Engineer: The target is a bacterial O-succinylbenzoic acid–CoA ligase, an enzyme of menaquinone biosynthesis. The site spans several strands, neighboring loops and part of a helix.

Target sequence: MHSDFRLNGVSYDRDHLLSYAHELSNEKQEYLSELGRFILDWFSDDPDLVLQTSGSTGKPTQILAPKTMLSASAMTTIKAFNLQPKQQALLCLPVRHIAGKMMLIRALLAGLWIDIIEPTATLGVSKTYDFTAMTPHQLHNSIDHIDQFKQIIVGGAPVDDSLRAAVKGHASRIFSTYGMTETYSHVALQNLSKGERQYTAVGDVTFYMQGDALVVHAPHIGIEKLITTDCVDLISPTEFVWRGRSDYVINSGGIKLHPEQIEKVLSAVISVPFFVFGKPDKQLGQSLSIVFEGQAPNQIKRIISKLDTLSRYEKPKDYFVLSHFVRANGKILRHQTLQTIDFS

Starting binder: KTKAEKLAELAQELKEEIEQFFDNLGKRQRVFEEDLDEILNSDDDLSEEEIEEKIKDAQLDYIEDQKAFIEQNVPHIYNKYTINAMYILRQ

Backbone model:
């Protein structure tokens, strides 16, 4: 623990922090009790943390993350963003998720003055911060006050074109992150403030391909070869454009479609939760389809048909509505959600 | 496996990916041909001018789709196989 570290304005030594963590673990509010348990876990004699992943089927898996590797990942971010002791940080993500854990680890190692708030979609903060991590939803709701945050990393969900347009050209340095639980944090960044479409490696990271899948080489965090489920267009060994997940790819009449690319465009005209998928079809194999949560927007079929930003093949043929999507950890479980649809 | 064997496998993968690229172009052309057939055999009460406009729109969409597909995939194939080859040689 860095000697300059502060939590909610209070300096701690190890014994006082652990005593406070025990108090937090008894708090009624979940984000506080999770924080207390995480602090106790981090300072325990166990050299590892157990992390959870969300598999494509929605079955969580566990990985054993060495604290030395989590520290190496945290130090990479500290160097990339030039984080200095006494800089103001905001933790607005649940620490049950790796993104929340990593914010606190960075603060402990760099001596940041970190404030912790309830992780809500709308952040009611009046202070300015040098560094924070947000979801795209939190970033969207913070647009009018984005100058309160000098540097922002964004993860947990794709950033749509509407949000990209809203943040482009801002003095705040805003980055989309690429990473997964197996990499402990991001291994590539995309500068949204500059309007970059490519992700660029951060740390000692290089990329190559195995089949259509991106492979991550990150020896500084103990990764020789990590085969992902991500489809990308490589630019260089340290740069790529992300296209979508291999398990979401739609093959319609022999045409390969990435639902995520279509969704990125459609997010400009659809405000309710939705996603695009391949419905089983006898002639095409899969038919490009869209599903909304709650209700379909008024005249959405007509609006989509007029879009010049989607090719004819990228416009949905079939429209569905569900009352609720299946979710885990705030993420839509597409395969599980699709199992609830009646295709008749 | 030796470096030479890994490079030979990579060359075979490149050949297969180039073949898949051209196969996909052919499938996109067949979908376009079906779209034209639907316009020409429509039961809709369309004038010759309305049919001609629909054909022009379908042709422009096809040209734009082919251009976008080529512009996305050709640089990616080049970069993928050159990067993978460099990775093998540096092992």
């Amino acid at each position: 623990m860095h000697s300059d570290f502060r939590l909610n304005g209070v300096s701690y030594d190890r014994d006082h922090l652990l005593s406070y963590a025990h108090e937090l673990s008894n708090e009624k509010q979940e984000y506080l009790s999770e924080l207390g348990r995480f602090i106790l876990d981090w300072f325990s004699d166990d050299p590892d943390l157990v992390l959870q992943t969300s598999g494509s089927t929605g079955k969580p898996t566990q990985i054993l993350a060495p604290k030395t590797m989590l520290s190496a990942s945290a130090m990479t971010t500290i160097k990339a963003f030039n984080l200095q002791p006494k800089q103001q940080a905001l933790l607005c993500l649940p620490v049950r998720h790796i993104a929340g854990k990593m914010m606190l680890i960075r603060a402990l190692l760099a001596g940041l003055w970190i404030d912790i708030i309830e992780p809500t979609a709308t952040l009611g903060v009046s202070k300015t911060y040098d560094f924070t991590a947000m979801t795209p939803h939190q970033l969207h709701n913070s647009i009018d006050h984005i100058d309160q945050f000098k540097q922002i990393i964004v993860g947990g969900a794709p950033v749509d074109d509407s949000l990209r347009a809203a943040v482009k050209g801002h003095a705040s340095r805003i980055f989309s992150t690429y990473g997964m639980t197996e990499t402990y944090s991001h291994v590539a960044l995309q500068n949204l403030s500059k309007g970059e479409r490519q992700y660029t490696a951060v740390g000692d990271v290089t990329f190559y391909m195995q089949g259509d899948a991106l492979v991550v080489h990150a020896p500084h965090i103990g990764i020789e070869k990590l085969i992902t489920t991500d489809c990308v267009d490589l630019i260089s060994p340290t740069e790529f454009v992300w296209r979508g997940r291999s398990d979401y790819v739609i093959n319609s009449g022999g045409i390969k479609l990435h639902p995520e690319q279509i969704e990125k465009v459609l997010s400009a005209v659809i405000s309710v939760p939705f996603f695009v998928f391949g419905k089983p079809d006898k002639q095409l194999g899969q038919s490009l389809s869209i599903v909304f949560e709650g209700q379909a927007p008024n005249q959405i079929k007509r609006i989509i048909s007029k879009l010049d930003t989607l090719s004819r093949y990228e416009k949905p043929k079939d429209y569905f509505v569900l009352s609720h999507f299946v979710r885990a950890n705030g993420k839509i479980l597409r395969h599980q959600t699709l199992q609830t649809i009646d295709f008749s | 496996k030796t470096k030479a064997e890994k490079l030979a496998e990579l060359a075979q993968e490149l050949k297969e990916e180039i073949e898949q690229f051209f196969d996909n172009l052919g499938k996109r052309q067949r979908v376009f041909e079906e779209d034209l057939d639907e316009i020409l055999n429509s039961d809709d009460d369309l004038s010759e001018e309305e049919i001609e406009e629909k054909i022009k729109d379908a042709q422009l969409d096809y040209i734009e789709d082919q251009k976008a597909f080529i512009e996305q995939n050709v640089p990616h194939i080049y970069n993928k196989y050159t990067i993978n080859a460099m990775y093998i040689l540096r092992q």

How does the binder sit there?

Analyst: Its helix 1 meets target G254, R312 and Y313, while helix 2 lies along target Y208–D212 and D233–P237. All structures and outcomes here come from computation, with no laboratory measurement behind them. Each variant is compared with the parent, the best design so far.

Engineer: What does R28H do in helix 1?

Analyst: Predicted affinity is higher, and this becomes the parent. The arginine has a backbone hydrogen bond with target Y313, whereas histidine bonds to the backbone of target G253 and rests against G253 and I255. The pose shifts, bringing binder N24 against that loop and breaking binder D35's salt bridge to target R312. The compact ring may fit the loop more closely.

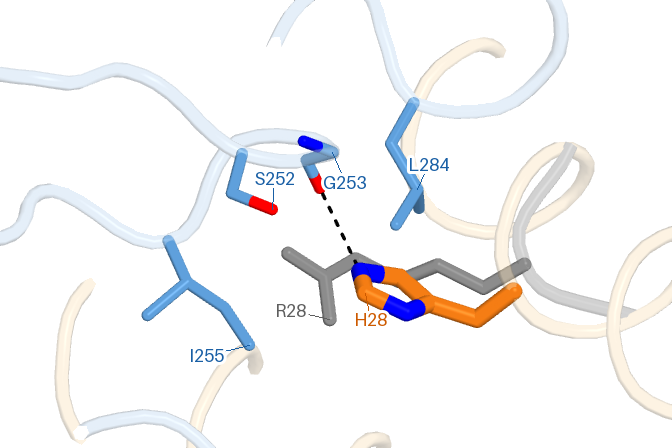
R28H near target G253 and I255, with the old binder laid onto the new pose, the old side chain gray, the new one orange and target residues blue. Dashes in these pictures mark polar contacts in a single prediction; the discussion ignores those that don't recur across predictions.

Engineer: And E34D, further along that helix?

Analyst: Predicted affinity is about the same, so the parent stays. Aspartate keeps the hydrogen bond to target Q283 but loses glutamate's packing against it, which seems to matter little.

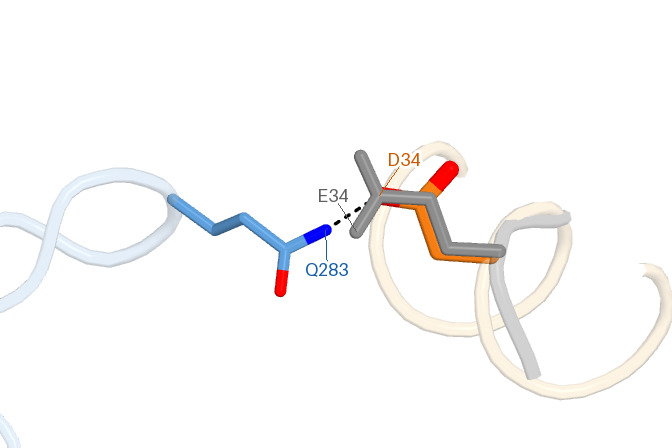
E34D beside target Q283.

Engineer: What about K80L in helix 2?

Analyst: It is a far poorer predicted binder and is dropped. Lysine lies against target M209 and hydrogen-bonds to the backbone of G211. With leucine, the binder cannot be placed reliably. A shorter, branched side chain with no amine presumably cannot do both jobs.

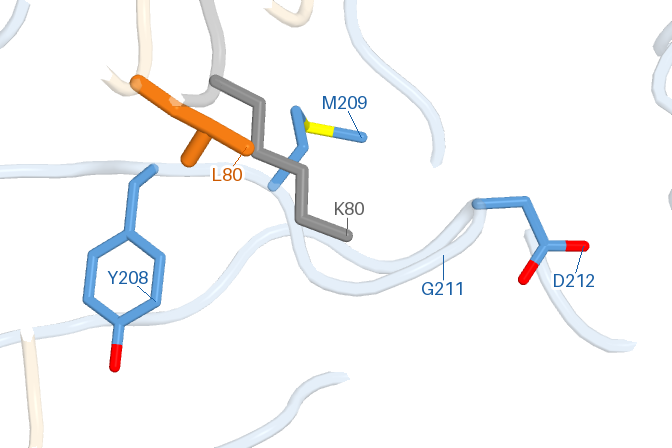
K80L with target Y208, M209, G211 and D212.

Engineer: How does N73F+Y87F fare?

Analyst: Expected affinity hardly changes, and neither mutation is kept. Both are in helix 2. Position 73 gives up its hydrogen bond to the target G254 backbone and has no lasting contact. At 87, the ring still meets target Y208 and H217 but loses its hydrogen bond to H217. The pair is tolerated, though their separate effects are unknown.

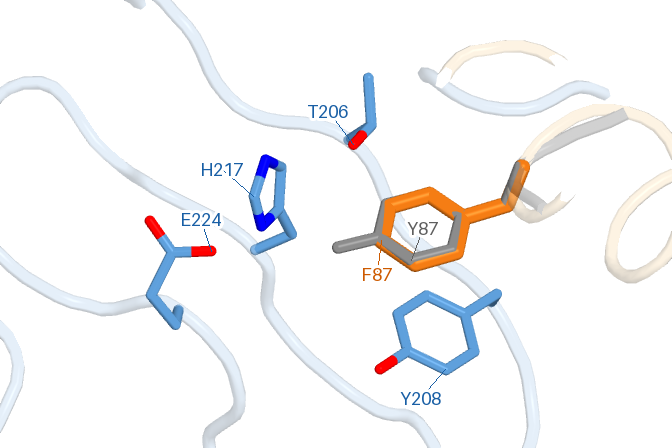
Y87F among target T206, Y208, H217 and E224.

Engineer: And E34Q+Q72W?

Analyst: This pair is expected to reduce affinity, so the parent stands. Glutamine at 34 still bonds to target Q283. Tryptophan at 72, in helix 2, stays against target K256 but loses the hydrogen bond to its backbone, and binder E64 leaves target R312. The missing bond is a plausible cause, although neither mutation is isolated.

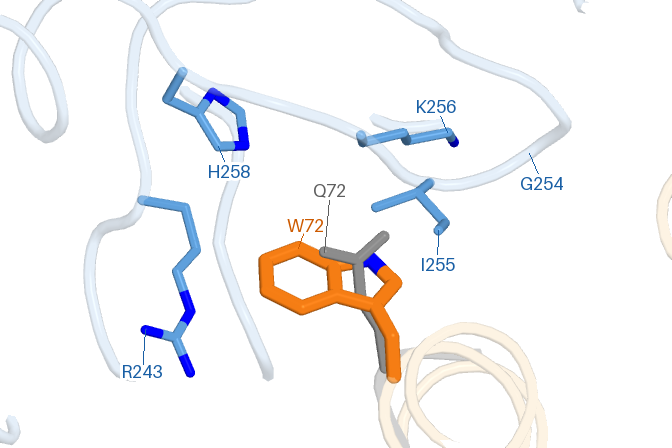
Q72W near target G254, I255 and K256.

Engineer: What happens with K80D?

Analyst: Predicted affinity is far lower, and lysine stays. Its contacts with target M209 and G211 give way to a complex with no dependable arrangement. Aspartate is short and would put a negative charge near target D212, both likely drawbacks.

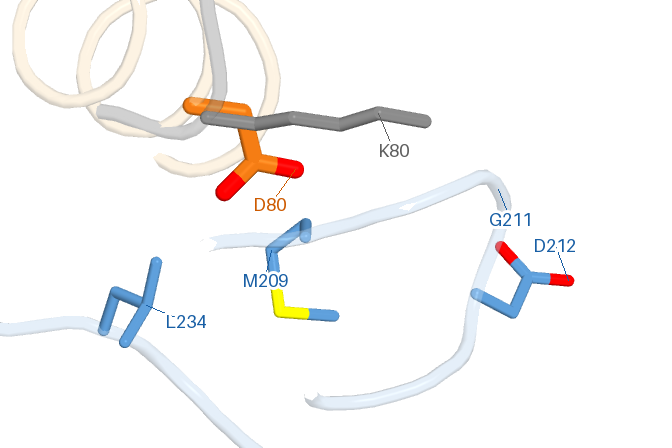
K80D with target M209, G211, D212 and L234.

Engineer: Does A85L make a difference?

Analyst: It is a comparable predicted binder and is not carried forward. Neither alanine nor leucine at this helix 2 position holds a contact with the target, so the added bulk apparently has nothing to engage.

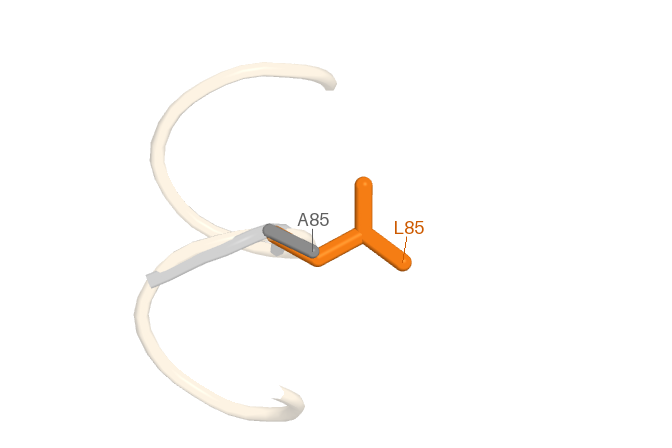
A85L, with no target residue close enough to draw.

Engineer: What about V31D in helix 1?

Analyst: It is expected to reduce affinity sharply, so valine remains. Valine nestles against target Q283 and L284, while aspartate only grazes target R312. Binder K27, H28 and E34 also lose contacts with target L284, G253 and Q283, respectively. Carboxylates are costly to bury, and this one probably unsettles the surrounding patch.

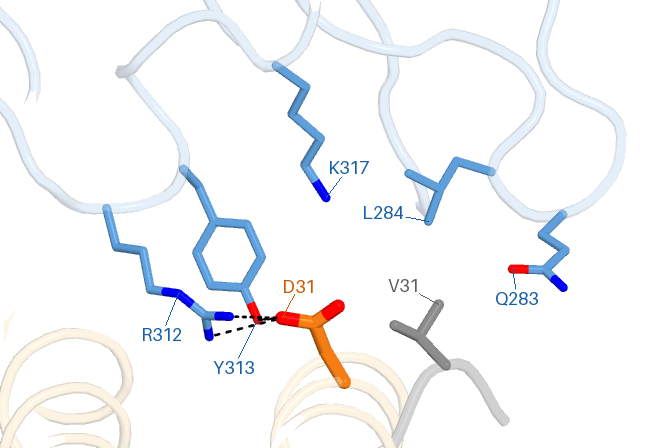
V31D with target Q283, L284, R312 and Y313.

Engineer: And K80M?

Analyst: That variant is a poorer predicted binder and is set aside. Methionine keeps neither the packing against target M209 nor the bond to G211, and binder M86 loses touch with target P237. Its unbranched chain may explain why it costs less than leucine or aspartate, but it still lacks lysine's amine.

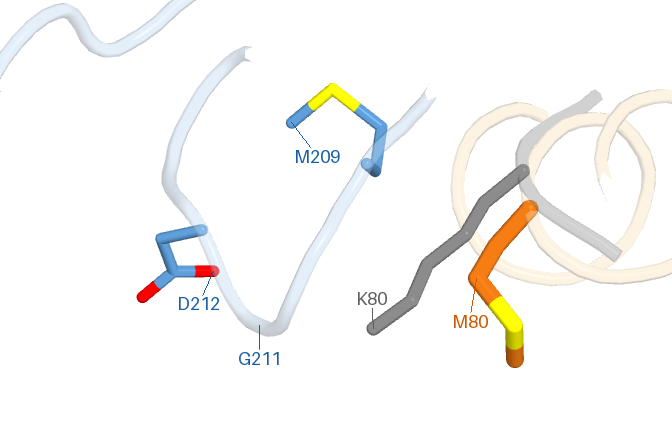
K80M beside target M209, G211 and D212.

Engineer: What comes of F69S+H76N in helix 2?

Analyst: Predicted affinity holds roughly level, leaving the parent in place. Phenylalanine covers target G254 and I255, whereas serine only brushes that loop. Binder A68 now meets I255, perhaps compensating. Asparagine at 76 preserves histidine's hydrogen bond to target D233.

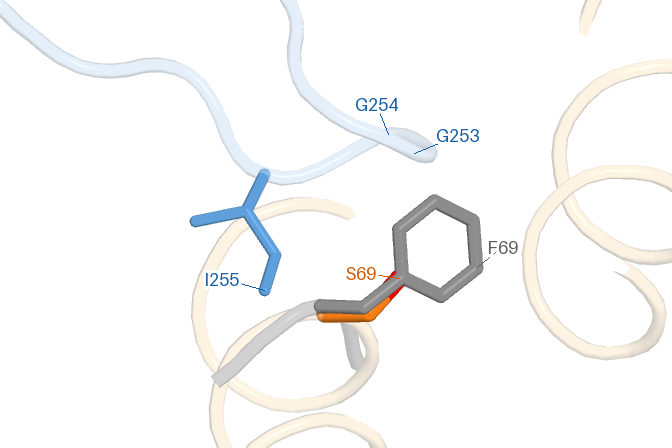
F69S beside target G253, G254 and I255.

Engineer: How about I83S?

Analyst: Little change in affinity is expected, and isoleucine is retained. It sits in helix 2 against target L234, S236 and P237. Serine still reaches L234 and P237, and binder N79 gains packing against L234, so a large hydrophobic side chain seems optional here.

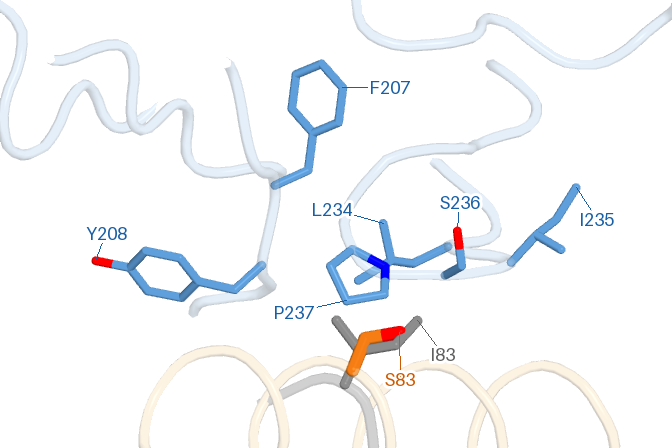
I83S near target L234, S236 and P237.

Engineer: What does Q72V do?

Analyst: Predicted affinity is lower, so glutamine stays. Valine loses both the packing against target K256 and the bond to its backbone. The pose shifts, and binder H28 trades its bond to target G253 for contact with Y313. Together with the tryptophan variant, this suggests that glutamine's reach and amide help position the binder.

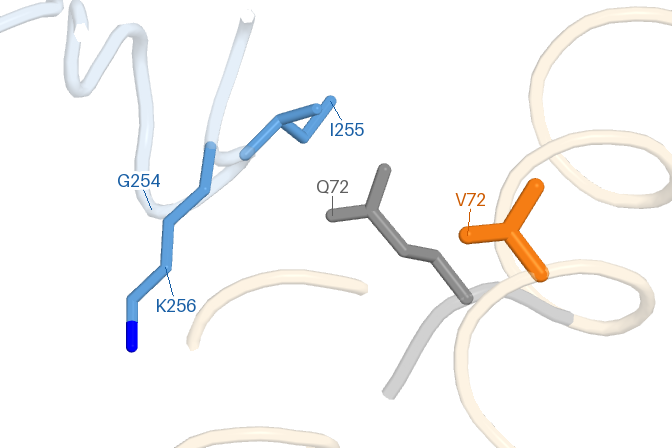
Q72V beside target G254, I255 and K256.

Engineer: And N73D, next door?

Analyst: It is a poorer predicted binder and is not kept. Asparagine bonds to the target G254 backbone, while aspartate scarcely reaches that residue. Binder K27 and V31 also lose packing against target L284 and Q283, respectively. Since N73F+Y87F loses the same bond without a net penalty, the new negative charge is the likelier problem.

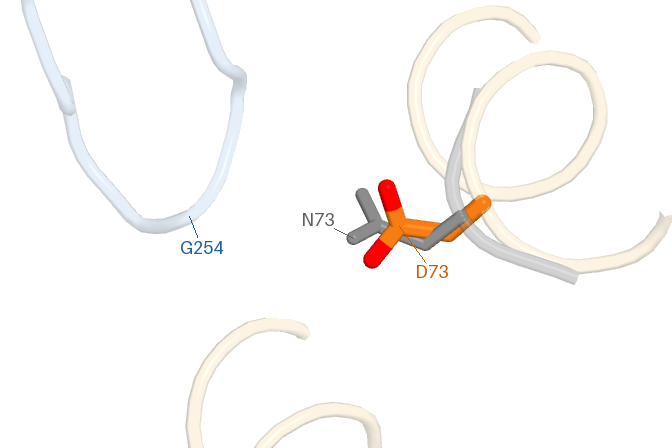
N73D beside target G254.

Engineer: What about D65A+Y87F?

Analyst: The pair is expected to enhance affinity, and both mutations enter the parent. Alanine at 65, in helix 2, gives up a salt bridge to target R312 and only skims I255 and Y313. Binder D57 gains a salt bridge and a backbone hydrogen bond with R312, and binder R30 bonds to target Q283. Phenylalanine at 87 keeps its packing against target Y208 and H217, without tyrosine's hydrogen bond. The rearrangement around R312 may explain the gain, but neither mutation appears alone, so they share the credit.

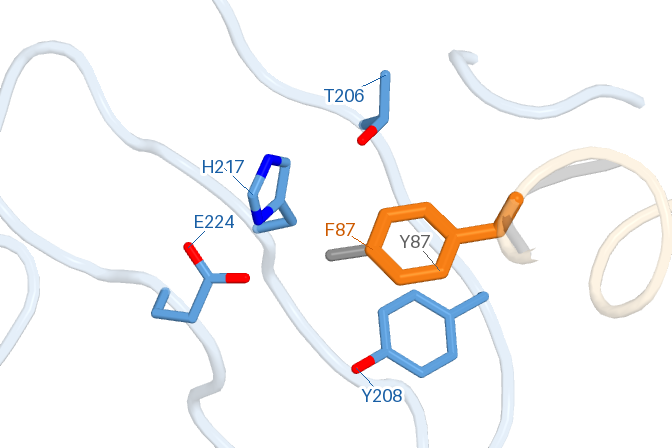
Y87F with target T206, Y208, H217 and E224.

Engineer: How does E34D behave on this parent?

Analyst: Predicted affinity is again essentially unchanged, and glutamate stays. The shorter acid still bonds to target Q283 but no longer packs against it, and binder R30 loses its own bond to Q283. Neither lost contact appears decisive.

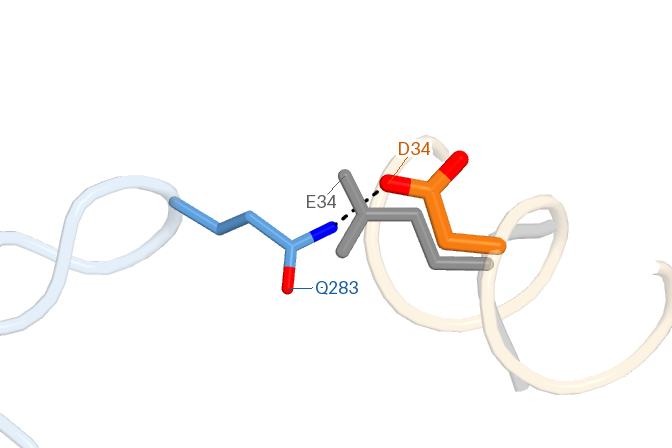
E34D next to target Q283.

Engineer: And F69V?

Analyst: This is a better predicted binder and becomes the parent. Phenylalanine touches target G254 and I255, while valine keeps only I255, which binder A68 now also meets. Binder E64 loses a bond to the target R312 backbone. A smaller residue may let the helix settle closer, with valine preserving nonpolar packing that serine lacks, though the serine variant has another parent and a second mutation.

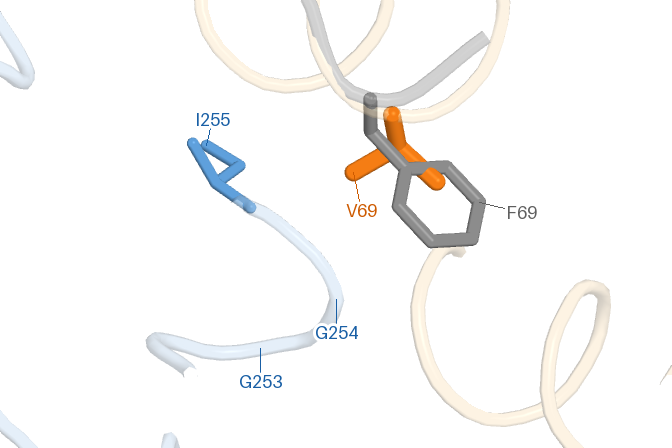
F69V beside target G253, G254 and I255.

Engineer: Which design is best overall?

Analyst: The one carrying R28H+D65A+F69V+Y87F. Its predicted affinity is far higher than the starting binder's, and its interface is modelled with confidence.

Final binder: KTKAEKLAELAQELKEEIEQFFDNLGKHQRVFEEDLDEILNSDDDLSEEEIEEKIKDAQLDYIEAQKAVIEQNVPHIYNKYTINAMFILRQ

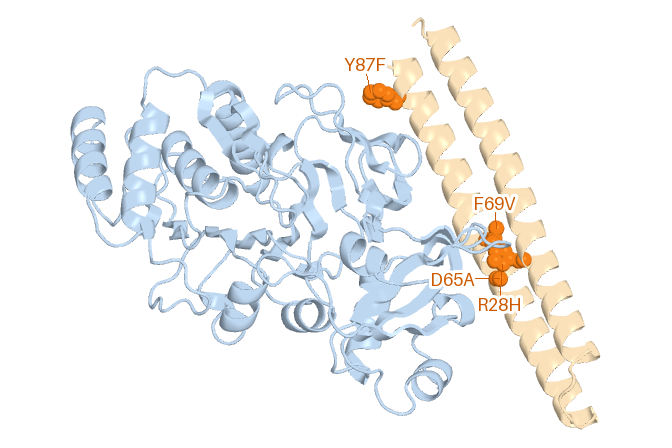
The whole final complex, with the target pale blue, the binder pale orange and side chains that differ from the start as orange spheres.

Engineer: So what does this target want from a binder?

Analyst: Along target G253–K256, the predictions favor backbone hydrogen bonds from binder H28 and Q72, an uncharged residue such as asparagine at 73, and small nonpolar residues at 68 and 69 against target I255. They strongly favor lysine at binder 80, reaching target M209 and G211, and valine over aspartate at 31, beside target Q283 and L284.

Alanine at binder 65 and phenylalanine at 87 are favored as a pair, with the ring against target Y208 and H217, and binder D57 and D61 pairing with target R312. Binder positions 34, 83 and 85 tolerate the single mutations seen there. The predictions argue against aspartate at 31, 73 or 80, and against exchanging the long polar side chains at 72 and 80 for hydrophobic ones.